The starting design is a 124-residue nanobody that sits against a helix of its target, a bacterial thioredoxin-like fold domain-containing protein. Every structure and binding outcome here is a computational prediction, not a measured result.

Target sequence: MLSIKVLGPGCANCRKLEEVAREAVAATGVEAEIFKVTDMQQIIAYDVLKTPGLVINEKLVSSGRIPTPVSVAEWIRAAG

Starting nanobody: EVQVVESGGGLVQPGGSLRLSCAASGFSFSETRYQLAWYRQAPGNQHERVAIIYKSGITDYRDSVKGRFTISRDNAKNTGYLQMNSLKSEDTAVYYCATTLYTLGTRIEVKRYWGQGTQVTVSS

Co-folded model of the target and the binder:
């Protein structure tokens, strides 16, 4: 089961990143769970300098940007 | 019951064009979290995805068809399309439409539905 975390305070860009992550999971067919992390102490623990952050299997793969679902799908395949 | 049905296949000469259609039922392009993709399978080969269109409208293509194939959809008709231009003999395959439905929530539930396939043959 792949773990995906969207780091951020719930802003519009954070919601957009969550949608991109769901699209990427669906495109790969990998079984995954998506968690929203809104607690700032937890967010800082991932060394993210700028939200939204994307974490796949506890590895920060993107910060401060909304990647394409194509890129996220590639990262999902590499982690699984 | 979710279904997708392909049409538009046939015999064409090299350099020719075809447009495939994928009629969807049992869900709505407007209301459902979904993706639509075209796959193909030539005899003796595994399925390969040639194009995908995401719910957001973003598309991606296999390198071998990039610039020649265009995936699109019409939400009002609940139908997807694959425009295939500059066809080559290596494009000969059975083409399958597939839709992938996915859910909102922590655990992503994914269900994929396949059509029956439509034959595309590119031959002199």

Residues are numbered sequentially along each chain, not by an antibody scheme. The target helix presents R22, E23, A26 and A27 to the binder's three CDR loops. From CDR1, Q35 lies over the two alanines. From CDR2, Y54 and S56 meet target E23, while Y54, I58 and D60 cover a neighboring patch at target P69 and V70. CDR3 crosses the helix, offers backbone hydrogen bonds to target R22, and pairs with a target strand at A32 and I34. Each design below mutates the best one so far, called the incumbent.

The first design models I58->V, which appears to impair binding. In CDR2, I58 rests against target P69. Valine is one carbon shorter and may reach the proline ring less well, but the variant has no reliable pose to confirm this. The starting design remains the incumbent.

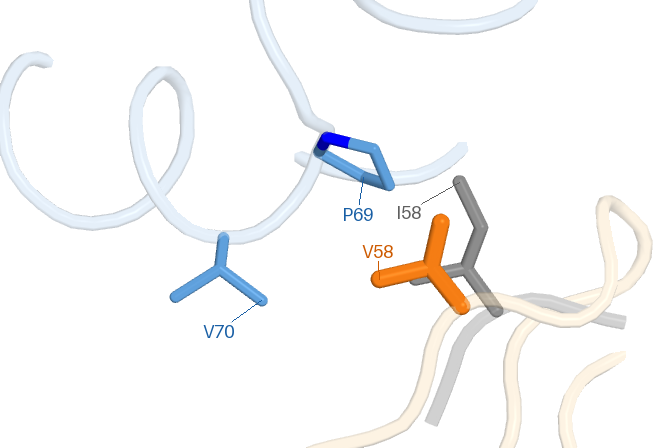
I58->V beside target P69 and V70, with the old side chain in gray, the new one in orange and target residues in blue. Each close-up shows one of several predicted models, with close polar atoms joined by dashes; the text follows the consensus of the predictions, so the two can differ.

Following I108->W, the binder is predicted to hold the target far less tightly. I108 of CDR3 nestles among target R22, V25 and I34, while its backbone pairs with that of target A32. The model cannot place the variant with confidence. An indole is probably too large for this niche, and the mutation is dropped.

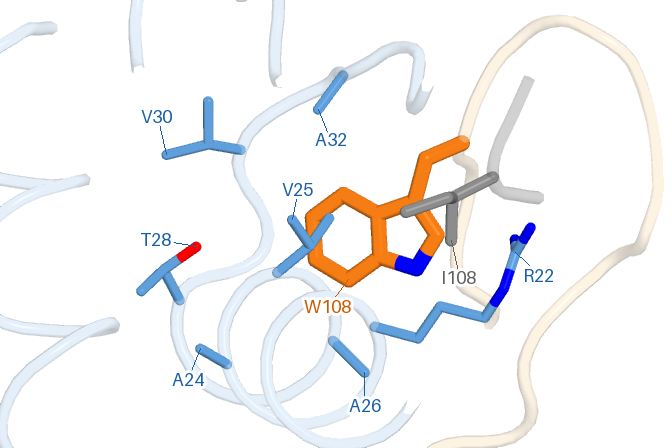
I108->W laid onto the incumbent's pose, among target residues including R22, V25, A26 and A32.

For Q35->R, the prediction is that binding falls sharply. Binder Q35 touches target A26 and A27 and hydrogen-bonds to the backbone of target E23 and A27. No dependable pose emerges with arginine, whose long, charged side chain may be hard to accommodate so close to the helix. The incumbent stands.

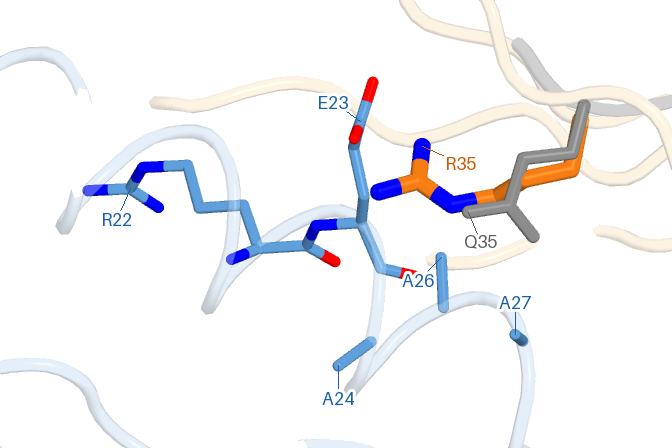
Q35->R laid onto the incumbent's pose, near target R22, E23, A24, A26 and A27.

The I108->L design is flagged for lower predicted affinity and is set aside. Leucine matches isoleucine in size and hydrophobicity but branches one carbon farther out. Its placement is uncertain, yet the result suggests that the niche between target R22, V25 and I34 selects for shape as well as volume.

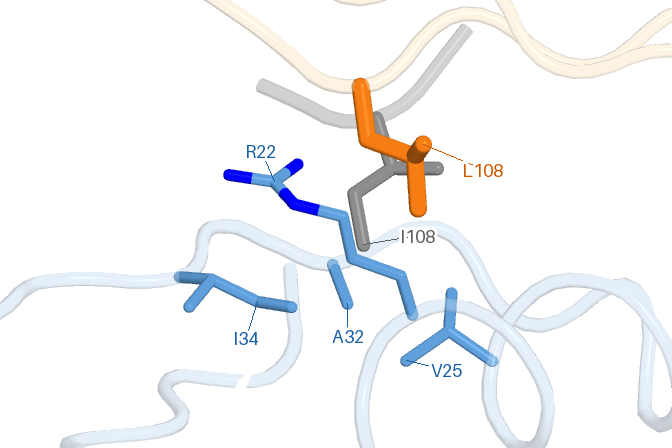
I108->L laid onto the incumbent's pose, with target R22, V25, A32 and I34.

In terms of predicted binding, V110->A makes the binder inferior to the incumbent. V110 in CDR3 leans on target A26. The variant yields no trustworthy pose, but a target alanine offers only a methyl group, so the binder presumably has to supply the reach. Valine stays.

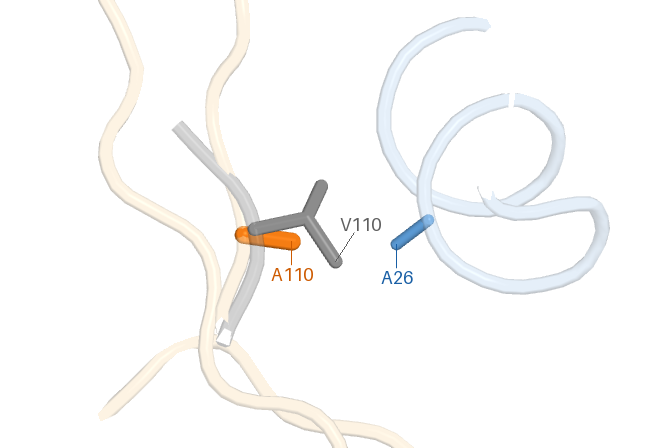
V110->A laid onto the incumbent's pose, opposite target A26.

Engineered into the incumbent, R33->K loosens modeled binding. Binder R33, in CDR1, only grazes target E19 in this structure, and the lysine variant has no settled pose. Both side chains are positive, and so faint a contact does not explain the loss. Arginine is retained.

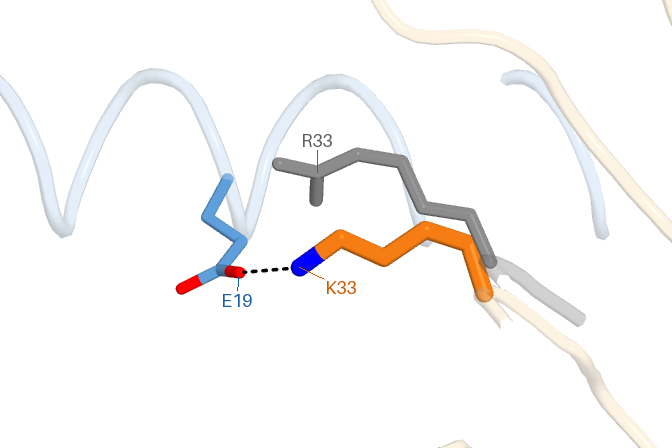
R33->K near target E19.

Modeled next is Q35->V, and it appears to enhance binding. The binder gives up glutamine's hydrogen bonds to the helix backbone and its contact with target A27, keeping the contact with A26. Nearby, binder Y54 now reaches target V70. A buried polar group must shed water, a cost its hydrogen bonds do not always repay, so a compact nonpolar residue may suit this alanine surface better. This design becomes the incumbent.

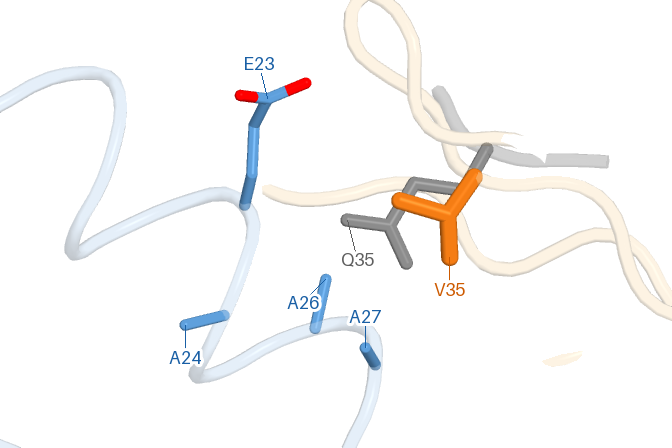
Q35->V facing target E23, A24, A26 and A27.

Following L104->G, the binder is expected to grip the target far more tightly. Leucine at this CDR3 position lies against target R22, whereas glycine hydrogen-bonds to it through the backbone, as binder T103 and G105 do. Glycine allows backbone angles that other residues disfavor, which plausibly lets the loop curl around the arginine. The gain comes even though binder R33 now sits near the like charge of target R22. The new incumbent carries V35 and G104.

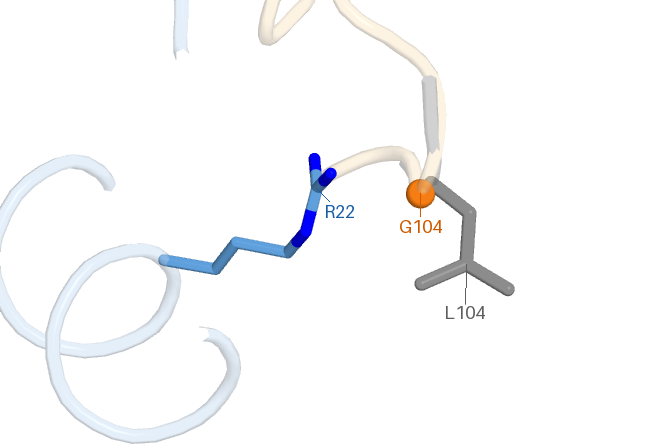
L104->G beside target R22.

The call for K55->S is that predicted binding is down. In the incumbent, K55 of CDR2 touches target E23 and makes a backbone hydrogen bond to it. Serine keeps both interactions, while binder V35 gains contact with target E23 and binder Y102 a hydrogen bond to target E19. These contacts do not account for the decline, though losing a positive charge near a glutamate might. Lysine stays.

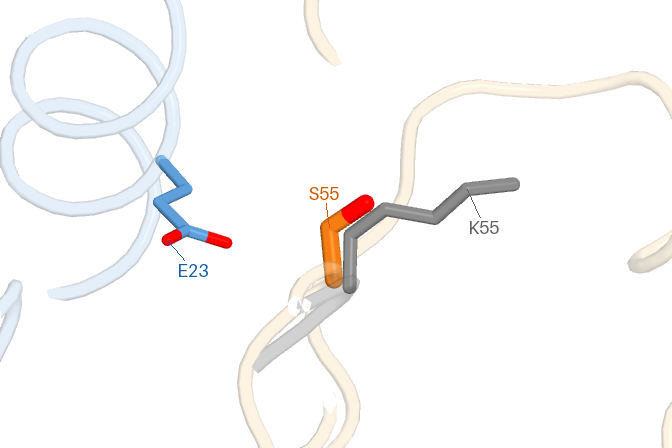
K55->S beside target E23.

V35->W draws a flag for much lower computed affinity. Binder V35 fits against target A26, and the tryptophan variant cannot be placed reliably. Read together with arginine and glutamine at this position, the result suggests a tight space best filled by something small and nonpolar. V35 is kept.

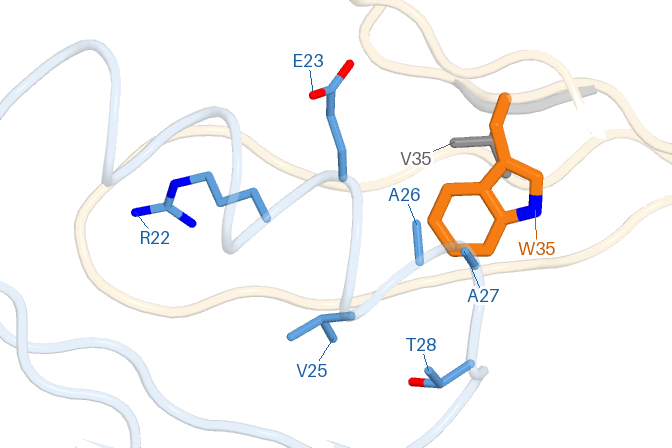
V35->W laid onto the incumbent's pose, against target residues including E23, A26 and A27.

As far as modeled binding goes, S56->T leaves the binder behind the incumbent. S56 in CDR2 hydrogen-bonds to target E23 through both backbone and side chain, while threonine keeps only the backbone bond. Its extra methyl may turn the hydroxyl away from the carboxylate. The mutation is not carried forward.

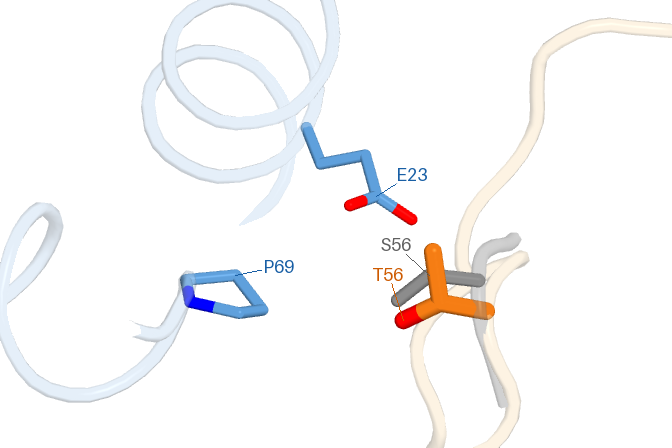
S56->T with target E23 and P69.

Built into the incumbent, I58->F tightens predicted binding. Isoleucine contacts target P69, and phenylalanine extends that contact to target T68. Aromatic rings often sit well against proline, and the order of valine, isoleucine and phenylalanine suggests that covering more of this patch helps. F58 joins V35 and G104 in the incumbent.

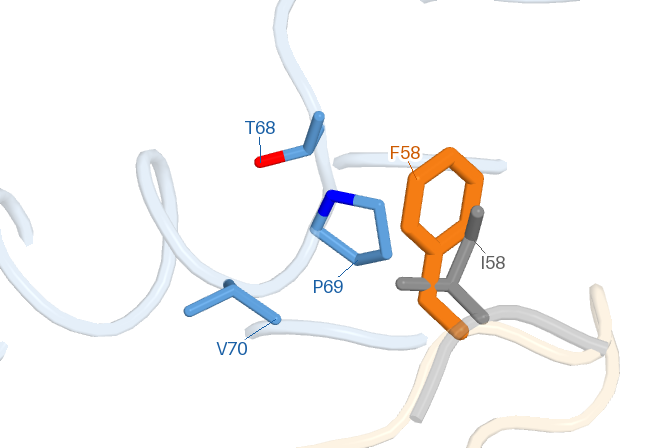
I58->F beside target T68, P69 and V70.

The model next evaluates R33->H, which appears to impair binding severely. In the current incumbent, binder R33 forms a salt bridge with target E19, although it also lies near target R22. Histidine, shorter and mostly neutral, hardly reaches E19. The lost salt bridge probably outweighs any relief from repulsion, and R33 stays.

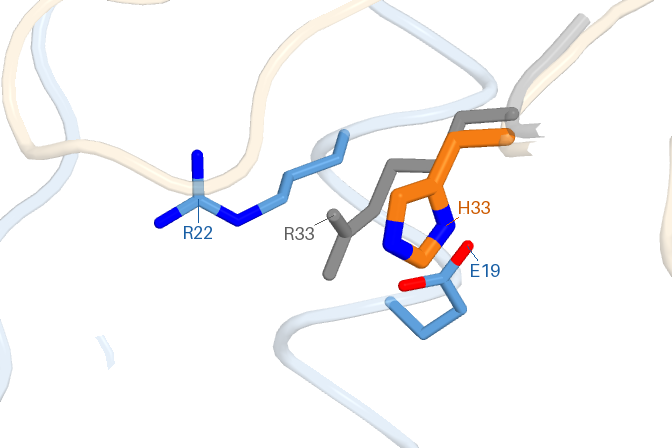
R33->H with target E19 and R22.

After Y54->H, the binder is predicted to bind much less tightly. Binder Y54 spans target E23 and A27 on one helix and P69 and V70 on another. The histidine variant gives no convincing pose; its smaller, more polar ring probably cannot bridge the two surfaces. The incumbent is unchanged.

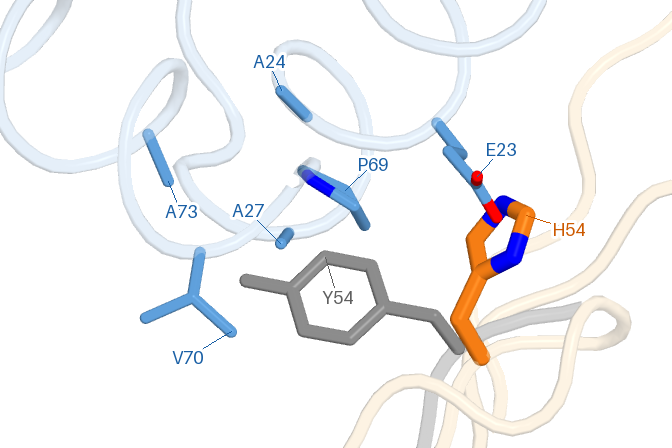
Y54->H laid onto the incumbent's pose, among target residues including E23, A27, P69 and V70.

For R107->I, the computed call is that binding is about flat. Either side chain at this CDR3 position rests on target E33, although binder T106 loses its contact with target F35 in the variant. The arginine makes no salt bridge with that glutamate, which may be why its charge seems dispensable. With no clear gain, the incumbent keeps R107.

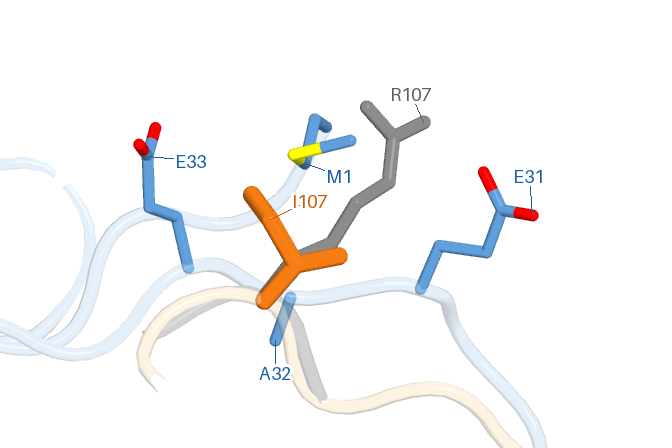
R107->I near target M1, E31, A32 and E33.

The flag on R33->Y marks a large drop in predicted affinity. The binder's salt bridge to target E19 disappears, and tyrosine finds no lasting contact to replace it. Since histidine and, in an earlier background, lysine also fall short, arginine's reach and forked guanidinium group may matter along with its charge. R33 remains.

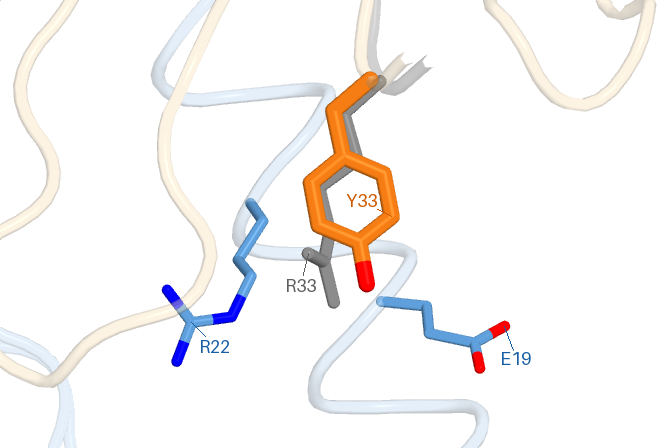
R33->Y with target E19 and R22.

In terms of expected binding, K55->H ranks below the incumbent and is not kept. Binder K55 only brushes target E23 in this structure, whereas H55 makes a backbone hydrogen bond to it. Binder R107 also gains contact with target M1, and binder R33 is no longer close to target R22. These seemingly favorable changes do not explain the loss. As with serine, the missing positive charge is a plausible cause.

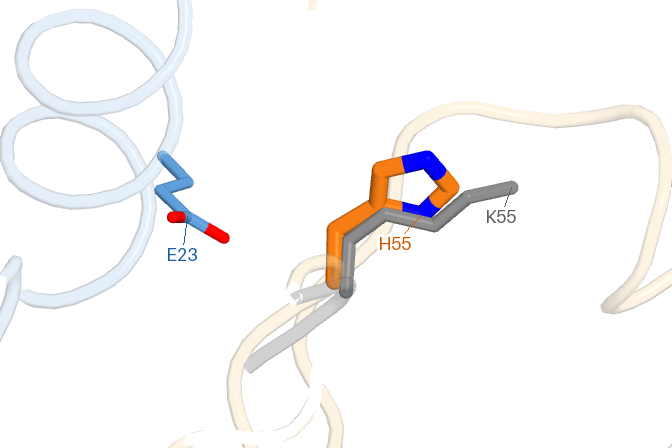
K55->H beside target E23.

The best design of the series is Q35->V + I58->F + L104->G. It has a confidently modeled interface and is predicted to bind far better than the starting design.

Final nanobody: EVQVVESGGGLVQPGGSLRLSCAASGFSFSETRYVLAWYRQAPGNQHERVAIIYKSGFTDYRDSVKGRFTISRDNAKNTGYLQMNSLKSEDTAVYYCATTLYTGGTRIEVKRYWGQGTQVTVSS

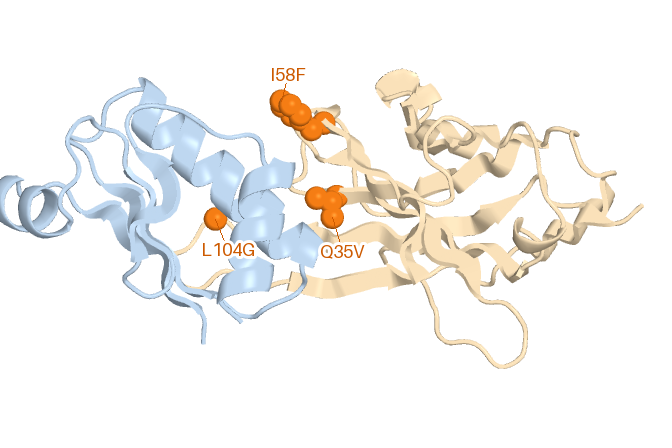
The whole final complex, with the target in pale blue, the binder in pale orange, and the mutated residues V35, F58 and G104 as orange spheres.

Against this target, the predictions favor a close nonpolar fit over its helix at A26 and A27. Valine is the best residue tried at binder positions 35 and 110, with T100 and Y102 also covering target A26. Binder position 108 prefers the shape of isoleucine, where CDR3 pairs with the target strand. Larger rings belong toward target T68, P69 and V70, with tyrosine at binder position 54 and phenylalanine at 58.

Around the charged part of the helix, the predictions favor glycine at binder position 104, in a loop whose backbone binds target R22, along with serine at 56 for target E23 and arginine at 33 for target E19. Lysine is preferred at binder position 55, perhaps for its charge, while 107 tolerates isoleucine. The binder changes to avoid are bulky residues at 35 or 108, smaller ones at 54, 58 or 110, and loss of the positive charge at 33 or 55. Even conservative swaps deserve caution, since I108->L, S56->T and R33->K each weaken predicted binding.